Client: A tryptophan on one strand of my target stands out in the site my nanobody covers. The target is a DUF779 domain-containing protein from Vulcanisaeta.

Target sequence: MLNVSVEFGDDVKELIKNMKEKYGDIIIILGHGCCSPTEPQIYRASDFIVGSDYVEVGRVDDVPFYIERNLAESYNGWVLTLRVEPLNGAVDDSFSLDVLEGVRLRLGFKAMKVSLSKNLSMKLPQ

Starting nanobody: EVQLVESGGGLVQAGGSLRLSCVASGITISGLMMAWYRQPPGNERDWVATILDDEANYADSVKGRFTVSRDNAKNTLYLQMNSLEPEDTATYYCWDVTNGIWGQGTLVTVSS

The predicted pose of the binder on its target:
Amino acid sequence: MLNVSVEFGDDVKELIKNMKEKYGDIIIILGHGCCSPTEPQIYRASDFIVGSDYVEVGRVDDVPFYIERNLAESYNGWVLTLRVEPLNGAVDDSFSLDVLEGVRLRLGFKAMKVSLSKNLSMKLPQ
Amino acid sequence: EVQLVESGGGLVQAGGSLRLSCVASGITISGLMMAWYRQPPGNERDWVATILDDEANYADSVKGRFTVSRDNAKNTLYLQMNSLEPEDTATYYCWDVTNGIWGQGTLVTVSS
Repeated sequence: MLNVSVEFGDDVKELIKNMKEKYGDIIIILGHGCCSPTEPQIYRASDFIVGSDYVEVGRVDDVPFYIERNLAESYNGWVLTLRVEPLNGAVDDSFSLDVLEGVRLRLGFKAMKVSLSKNLSMKLPQ
Repeated sequence: EVQLVESGGGLVQAGGSLRLSCVASGITISGLMMAWYRQPPGNERDWVATILDDEANYADSVKGRFTVSRDNAKNTLYLQMNSLEPEDTATYYCWDVTNGIWGQGTLVTVSS
């Protein structure tokens, strides 16, 4: 069982709200691919098949955040923090929609507070 | 150039112990999320353990037997492996999770 939670920064919440209005149904994806394991990507939901090797670790404004299972396991027991960073001319050959908005998502980490776990009945990833 | 170099692998009898080292160069591992993975012969890489600062988490298959630690002064990540079983036979990889950098691996063979 995975024990991962995600804190979405206010900048991410605003970005996702605006991108839903512009692009329709979208998803946030993180895998081992050619990109950094700390740079999630954003696709139209219709453009990416989420296979059984991905797990949902959180969502914002009904937009799911999926991480490849093997990568999500390395994050077990941590709080993932998500922020927006400007692209600033960095080379990007992906089809991530946030690149069209001149930004990228960035993942950070902090320790999960043990004393909070059971009394909150929280939405832990499966 | 950034490199992670694992060492300490070898042949060991079941029930024995090994300590693996992962020496980093070109980066400072303090403050980074670091992990150990292993690849058994003919199989995919499996997560073993992750460490960030003073907190570590383990796969169920190694919990209680393996301990990950780091020495920031030596820029080195360790994996202490106790009560080794033949199922622990694998190439062990150090992984800088934060920056996406893998080491070359070190082979551990556990004989019955």

What meets that tryptophan?

Consultant: That is Trp78, numbering sequentially along each chain rather than by an antibody scheme. The binder's Met33, Thr50 and Leu52 gather around it, while its Tyr37, Trp47, Trp95 and Val97 meet a neighbouring target helix carrying Ser74 and Tyr75. All structures and outcomes here are computed predictions, with nothing measured in a lab.

Client: The first variant has aspartate in place of Asn57 in CDR2. The asparagine hydrogen-bonds to the backbone of target Asn76 and rests against that residue and Gly77.

Consultant: Predicted affinity is far lower than for the starting design, and no reliable binding arrangement emerges. Aspartate lacks the amide's hydrogen-bond donor, and its charge may sit poorly beside backbone oxygens.

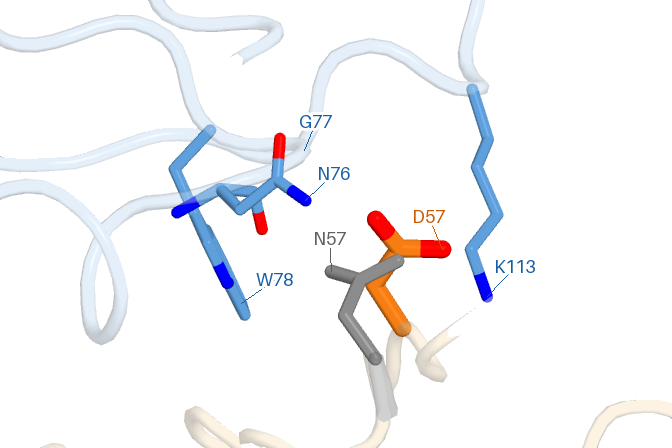
Aspartate in place of Asn57 near target Asn76, Gly77 and Trp78, with the old side chain gray, the new one orange and target residues blue. Dashes in these pictures mark polar contacts in a single prediction; the text goes by what most predictions agree on, which may be fewer bonds.

Client: What about aspartate in place of Leu52, the CDR2 residue lying against target Trp78 and Phe109?

Consultant: That variant is much less likely to bind, by the model, which cannot place it with confidence. Burying a carboxylate against aromatic rings probably strips away its water with little in return.

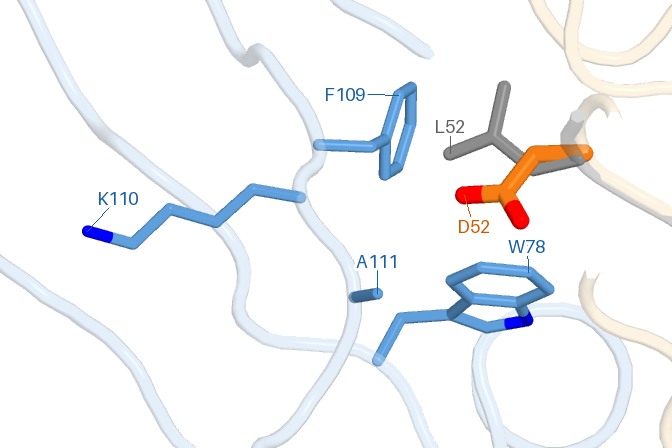
Aspartate in place of Leu52, overlaid on the earlier pose beside target Trp78 and Phe109.

Client: And aspartate in place of Thr50? This CDR2 threonine hydrogen-bonds to the backbone of target Ser74 and nestles against Ser74 and Trp78.

Consultant: The substitution is expected to reduce affinity sharply. There is no dependable complex to inspect, but I suspect this snug spot suits a small, neutral hydrogen-bond donor.

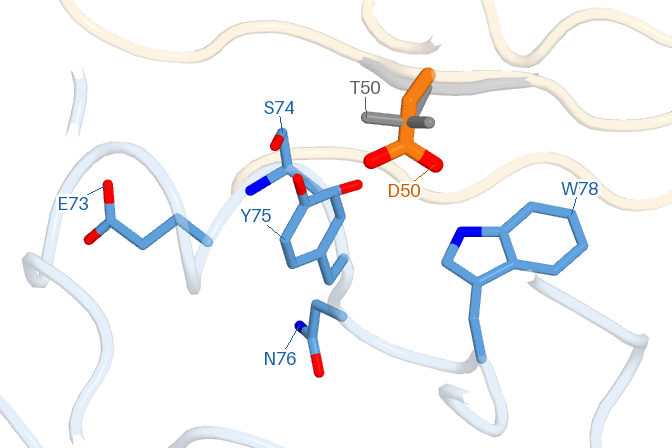
Aspartate in place of Thr50, overlaid on the earlier pose beside target Ser74 and Trp78.

Client: Next is serine in place of Glu55 in CDR2, which only grazes target Trp78 and Ala111.

Consultant: Predicted affinity is lower, so the starting design remains the current lead. Serine still brushes Trp78 but no longer reaches Ala111. Length may matter, though such faint contacts explain little.

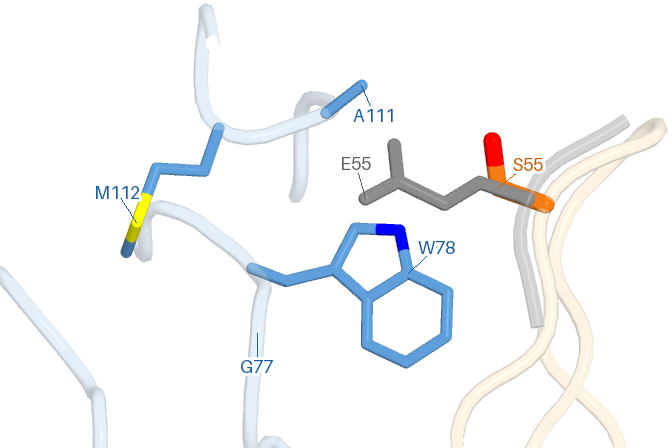
Serine in place of Glu55, near target Trp78 and Ala111.

Client: In CDR3, Thr98 lightly touches target Ser36 and Thr38. What does aspartate in its place do?

Consultant: It is expected to enhance affinity, and this variant becomes the current lead. The backbone of Asp98 hydrogen-bonds to target Thr38. Since the bond comes from the main chain, the side chain may help indirectly, by favoring a suitable loop shape.

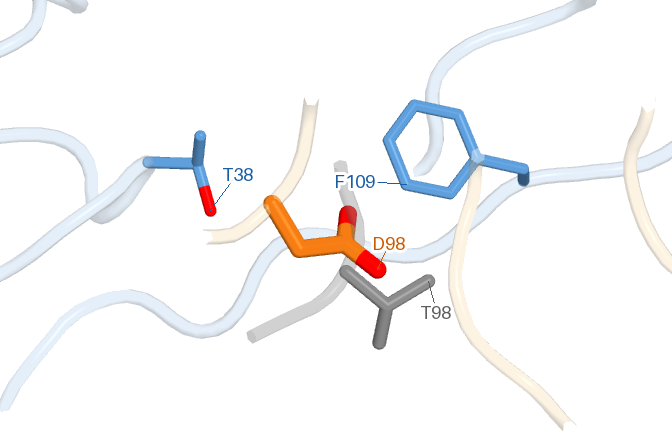
Aspartate in place of Thr98, near target Thr38 and Phe109.

Client: Keeping Asp98, suppose we have tyrosine in place of Thr50, the residue bonded to target Ser74 and touching Trp78.

Consultant: By the model, binding is far less likely, and the nanobody finds no convincing position. Tyrosine keeps a hydroxyl but carries it on a large ring. Together with the aspartate result, this suggests that both size and charge are restricted here.

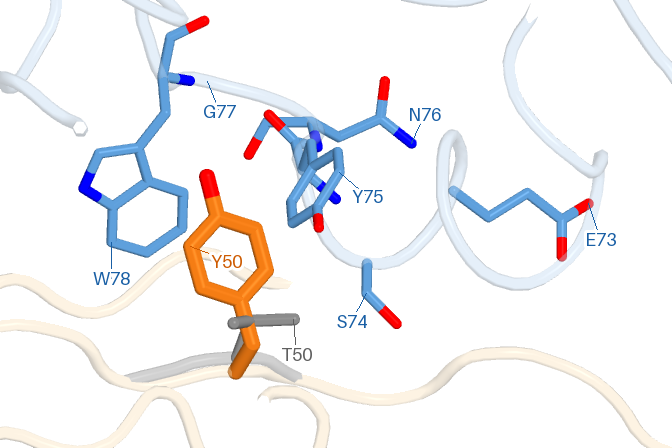
Tyrosine in place of Thr50, overlaid on the earlier pose beside target Ser74, Tyr75 and Trp78.

Client: How about methionine in place of Asp98, whose backbone bonds to target Thr38?

Consultant: Predicted affinity falls far below the current lead's. Methionine leans on target Phe109, and the Thr38 bond disappears. Elsewhere, binder Glu55 settles against Trp78, while binder Asn57 loses its close fit against Asn76. The greasy side chain may draw the loop away from a more useful backbone pairing.

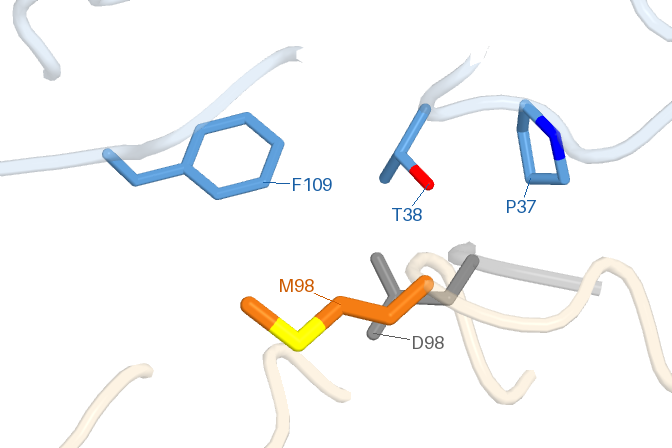
Methionine in place of Asp98, near target Pro37, Thr38 and Phe109.

Client: Then comes histidine in place of Asn99, a CDR3 residue in faint contact with target His32, Pro37 and Thr38.

Consultant: This variant is more likely to bind, by the model, so the current lead now carries both Asp98 and His99. Histidine lies against Pro37, and the backbone of binder Gly100 gains a hydrogen bond to target His32. Aromatic rings often pair well with proline, which may steady the loop here.

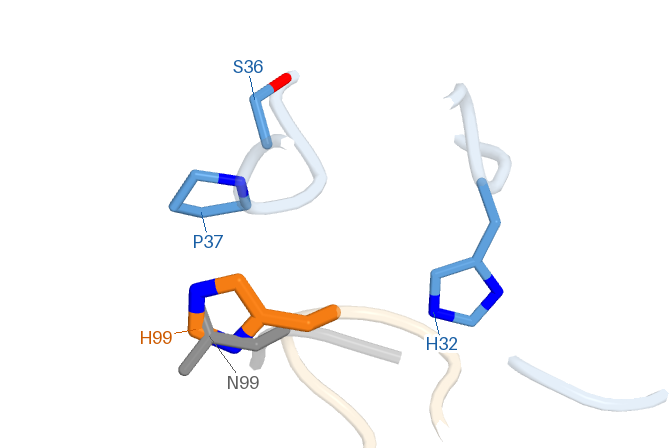
Histidine in place of Asn99, near target His32, Ser36 and Pro37.

Client: What of glutamine in place of Asn57? In the current lead, that asparagine bonds to the backbone of target Asn76 and contacts Asn76, Gly77 and Trp78.

Consultant: Predicted affinity is essentially unchanged, and Asn57 stays. Glutamine bonds to the backbone of Gly77 instead and still meets Gly77 and Trp78, while binder Glu55 gains contact with Trp78. Unlike aspartate, a neutral amide of either length seems able to serve this stretch of backbone.

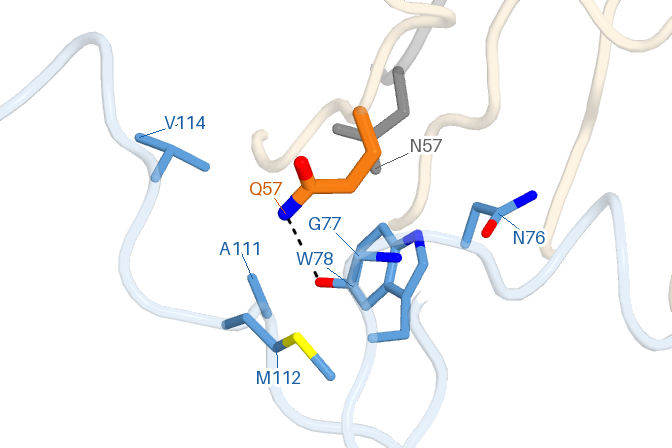
Glutamine in place of Asn57, near target Asn76, Gly77 and Trp78.

Client: Now asparagine in place of Ala35 in CDR1, which just skims target Ser74.

Consultant: A large reduction in affinity is expected, with no trustworthy binding geometry. The slight original contact does not explain that. Possibly alanine occupies a space too tight for a larger polar group.

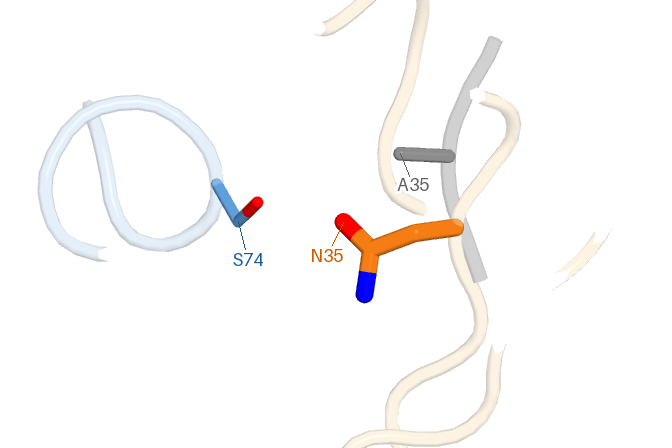
Asparagine in place of Ala35, near target Ser74.

Client: His99 rests on target Pro37. What happens with tryptophan in its place?

Consultant: The model makes that variant less likely to bind. Tryptophan covers both Ser36 and Pro37, but binder Trp95 loses contact with target Asn70 and Leu71. The bigger ring may gain its local contact by disturbing the rest of CDR3.

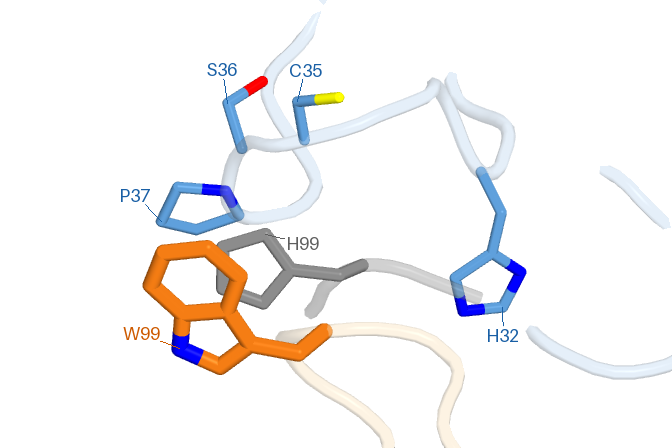
Tryptophan in place of His99, near target His32, Ser36 and Pro37.

Client: Next door, Gly100 in CDR3 bonds through its backbone to target His32. How does serine in its place fare?

Consultant: Its predicted affinity is much lower. Serine makes no lasting contact with the target, and both the Asp98 bond to target Thr38 and the His99 contact with target Pro37 vanish. Glycine allows backbone angles that other residues resist, and this loop may rely on them.

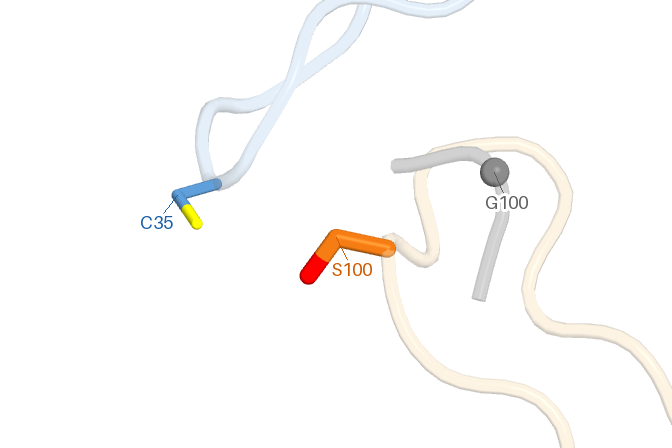
Serine in place of Gly100 near target Cys35, with the old binder overlaid on the new pose.

Client: And histidine in place of Gly100, starting from that same bond to target His32?

Consultant: It is expected to reduce affinity greatly. The new ring reaches target Pro37 and Thr38, yet binder Val97 and Asp98 lose their backbone bonds to His32 and Thr38, respectively, and binder Trp95 parts from Asn70. Making room for a side chain apparently costs the loop its alignment.

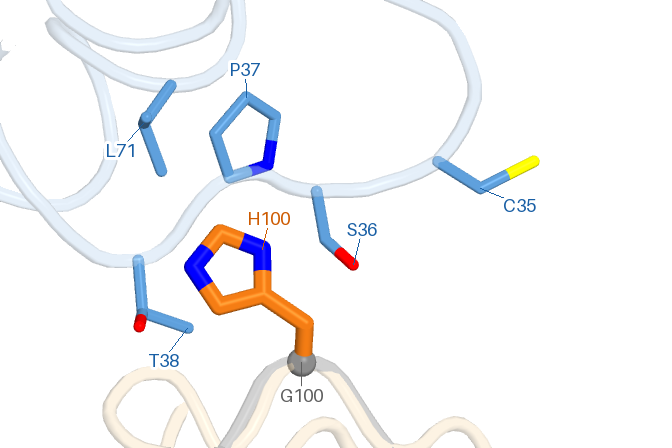
Histidine in place of Gly100 near target Pro37 and Thr38, with the old binder overlaid on the new pose.

Client: Over in CDR1, Met33 sits among target Tyr75, Trp78 and Phe109. What about tryptophan in its place?

Consultant: Binding becomes far less likely, by the model, and no well-defined complex forms. A flexible methionine can mould itself between aromatic rings, whereas a broad, rigid indole probably cannot fit.

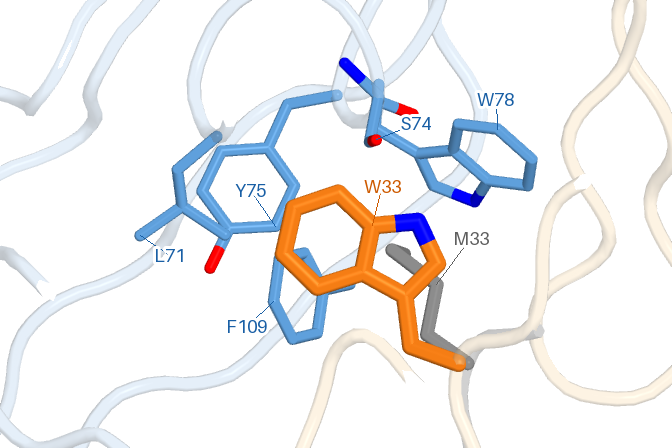
Tryptophan in place of Met33, overlaid on the earlier pose beside target Tyr75, Trp78 and Phe109.

Client: What about arginine in place of Met33, facing the same aromatic cluster?

Consultant: Predicted affinity drops steeply, and the binder's placement is again uncertain. Arginine is flexible, but it is longer and charged. Although it can stack on exposed rings, this cluster seems to prefer a slim, nonpolar partner.

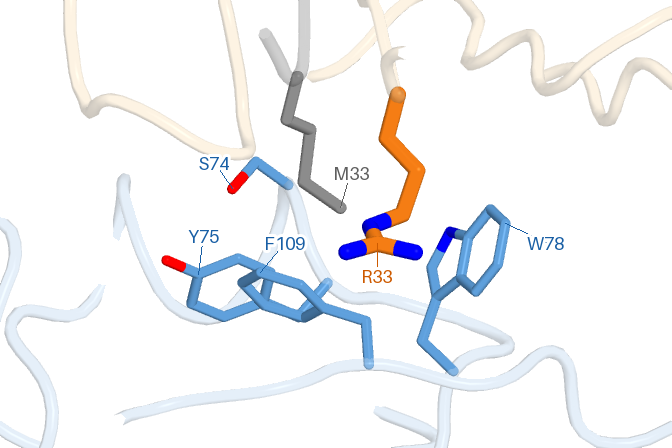
Arginine in place of Met33, near target Tyr75, Trp78 and Phe109.

Client: Consider asparagine in place of Gly100, the glycine whose backbone bonds to target His32.

Consultant: Modelled affinity is lower, though the loss is smaller than with serine or histidine. Asparagine touches His32 without the backbone bond, and framework Tyr37 of the binder loses its hydrogen bond to target Ser74. Asparagine adopts glycine-like backbone angles more readily than most residues, which might soften the penalty.

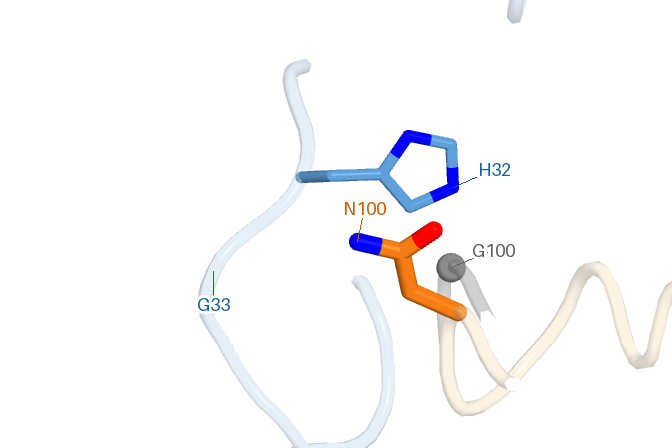
Asparagine in place of Gly100, near target His32 and Gly33.

Client: How does asparagine in place of Leu52 compare, given the leucine's contacts with target Trp78 and Phe109?

Consultant: It is much less likely to bind than the current lead, by the model. Asparagine keeps Trp78 but loses Phe109, and the nanobody shifts. Binder Glu55 and Asn57 no longer fit closely against target Ala111 and Asn76, and Gly100 loses its bond to His32. Even without a charge, a polar group seems a poor match for these rings.

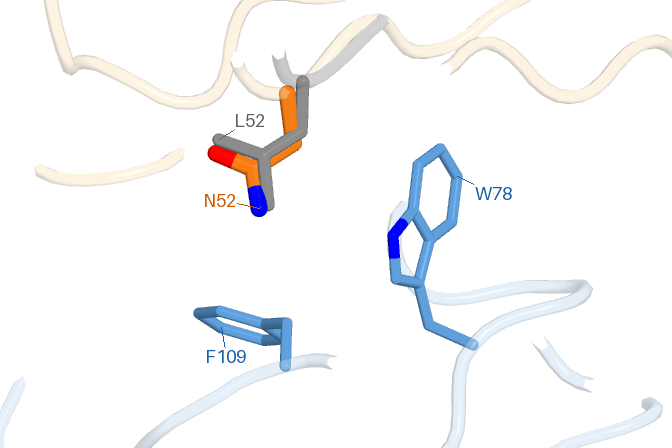
Asparagine in place of Leu52, near target Trp78 and Phe109.

Client: And valine in place of Leu52, against those same target rings?

Consultant: The prediction is for far lower affinity. Valine touches Trp78 but misses Phe109, and binder Glu55 comes away from target Ala111. Being nonpolar appears insufficient, and the side chain probably also needs leucine's reach.

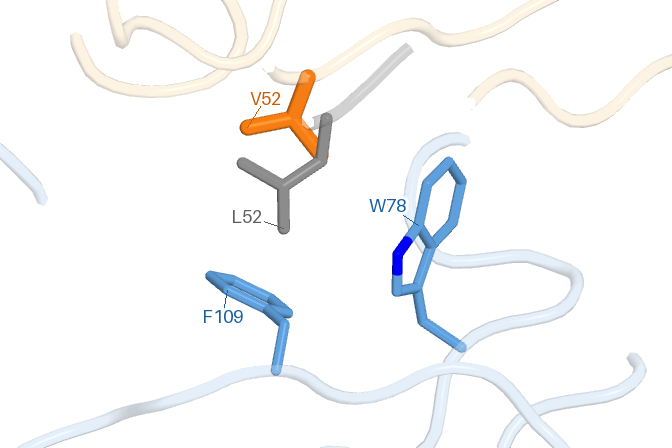
Valine in place of Leu52, near target Trp78 and Phe109.

Client: Which design comes out best overall?

Consultant: The one with aspartate in place of Thr98 and histidine in place of Asn99. Its predicted affinity is far higher than the starting design's, although confidence in the modelled interface is only moderate.

Final nanobody: EVQLVESGGGLVQAGGSLRLSCVASGITISGLMMAWYRQPPGNERDWVATILDDEANYADSVKGRFTVSRDNAKNTLYLQMNSLEPEDTATYYCWDVDHGIWGQGTLVTVSS

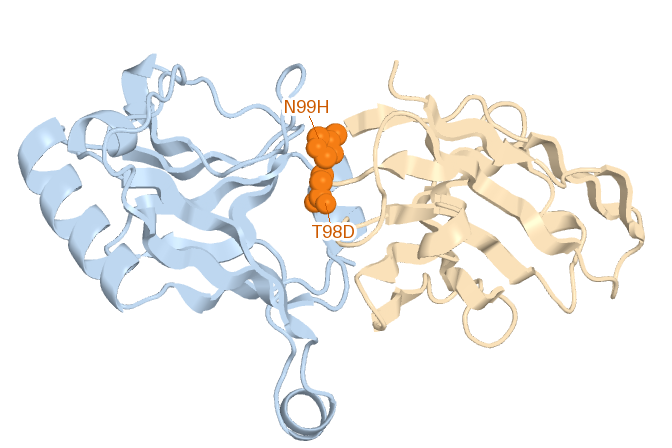
The whole final complex, with the target pale blue, the binder pale orange and the substituted Asp98 and His99 side chains as orange spheres.

Client: So what does this target want from a binder?

Consultant: The predictions favor well-fitted nonpolar side chains on the target's aromatic patch: Met33 among Tyr75, Trp78 and Phe109, and Leu52 spanning Trp78 and Phe109. Beside them, they favor neutral hydrogen-bonding partners for the target backbone, namely a small Thr50 and an amide at binder position 57. The binder's Ala35 and Glu55 are also preferred to the replacements tried. Its Tyr37, Trp47, Trp95 and Val97 line the target helix, though no variant tests them.

In CDR3, the predictions favor Asp98, a modest ring at His99 and an unencumbered Gly100, which together lay the loop along target Thr38, Pro37 and His32. They argue against charge or extra bulk at binder positions 33 and 50, a shorter or polar residue at 52, aspartate at 57, and any new side-chain contact that costs the loop its backbone hydrogen bonds.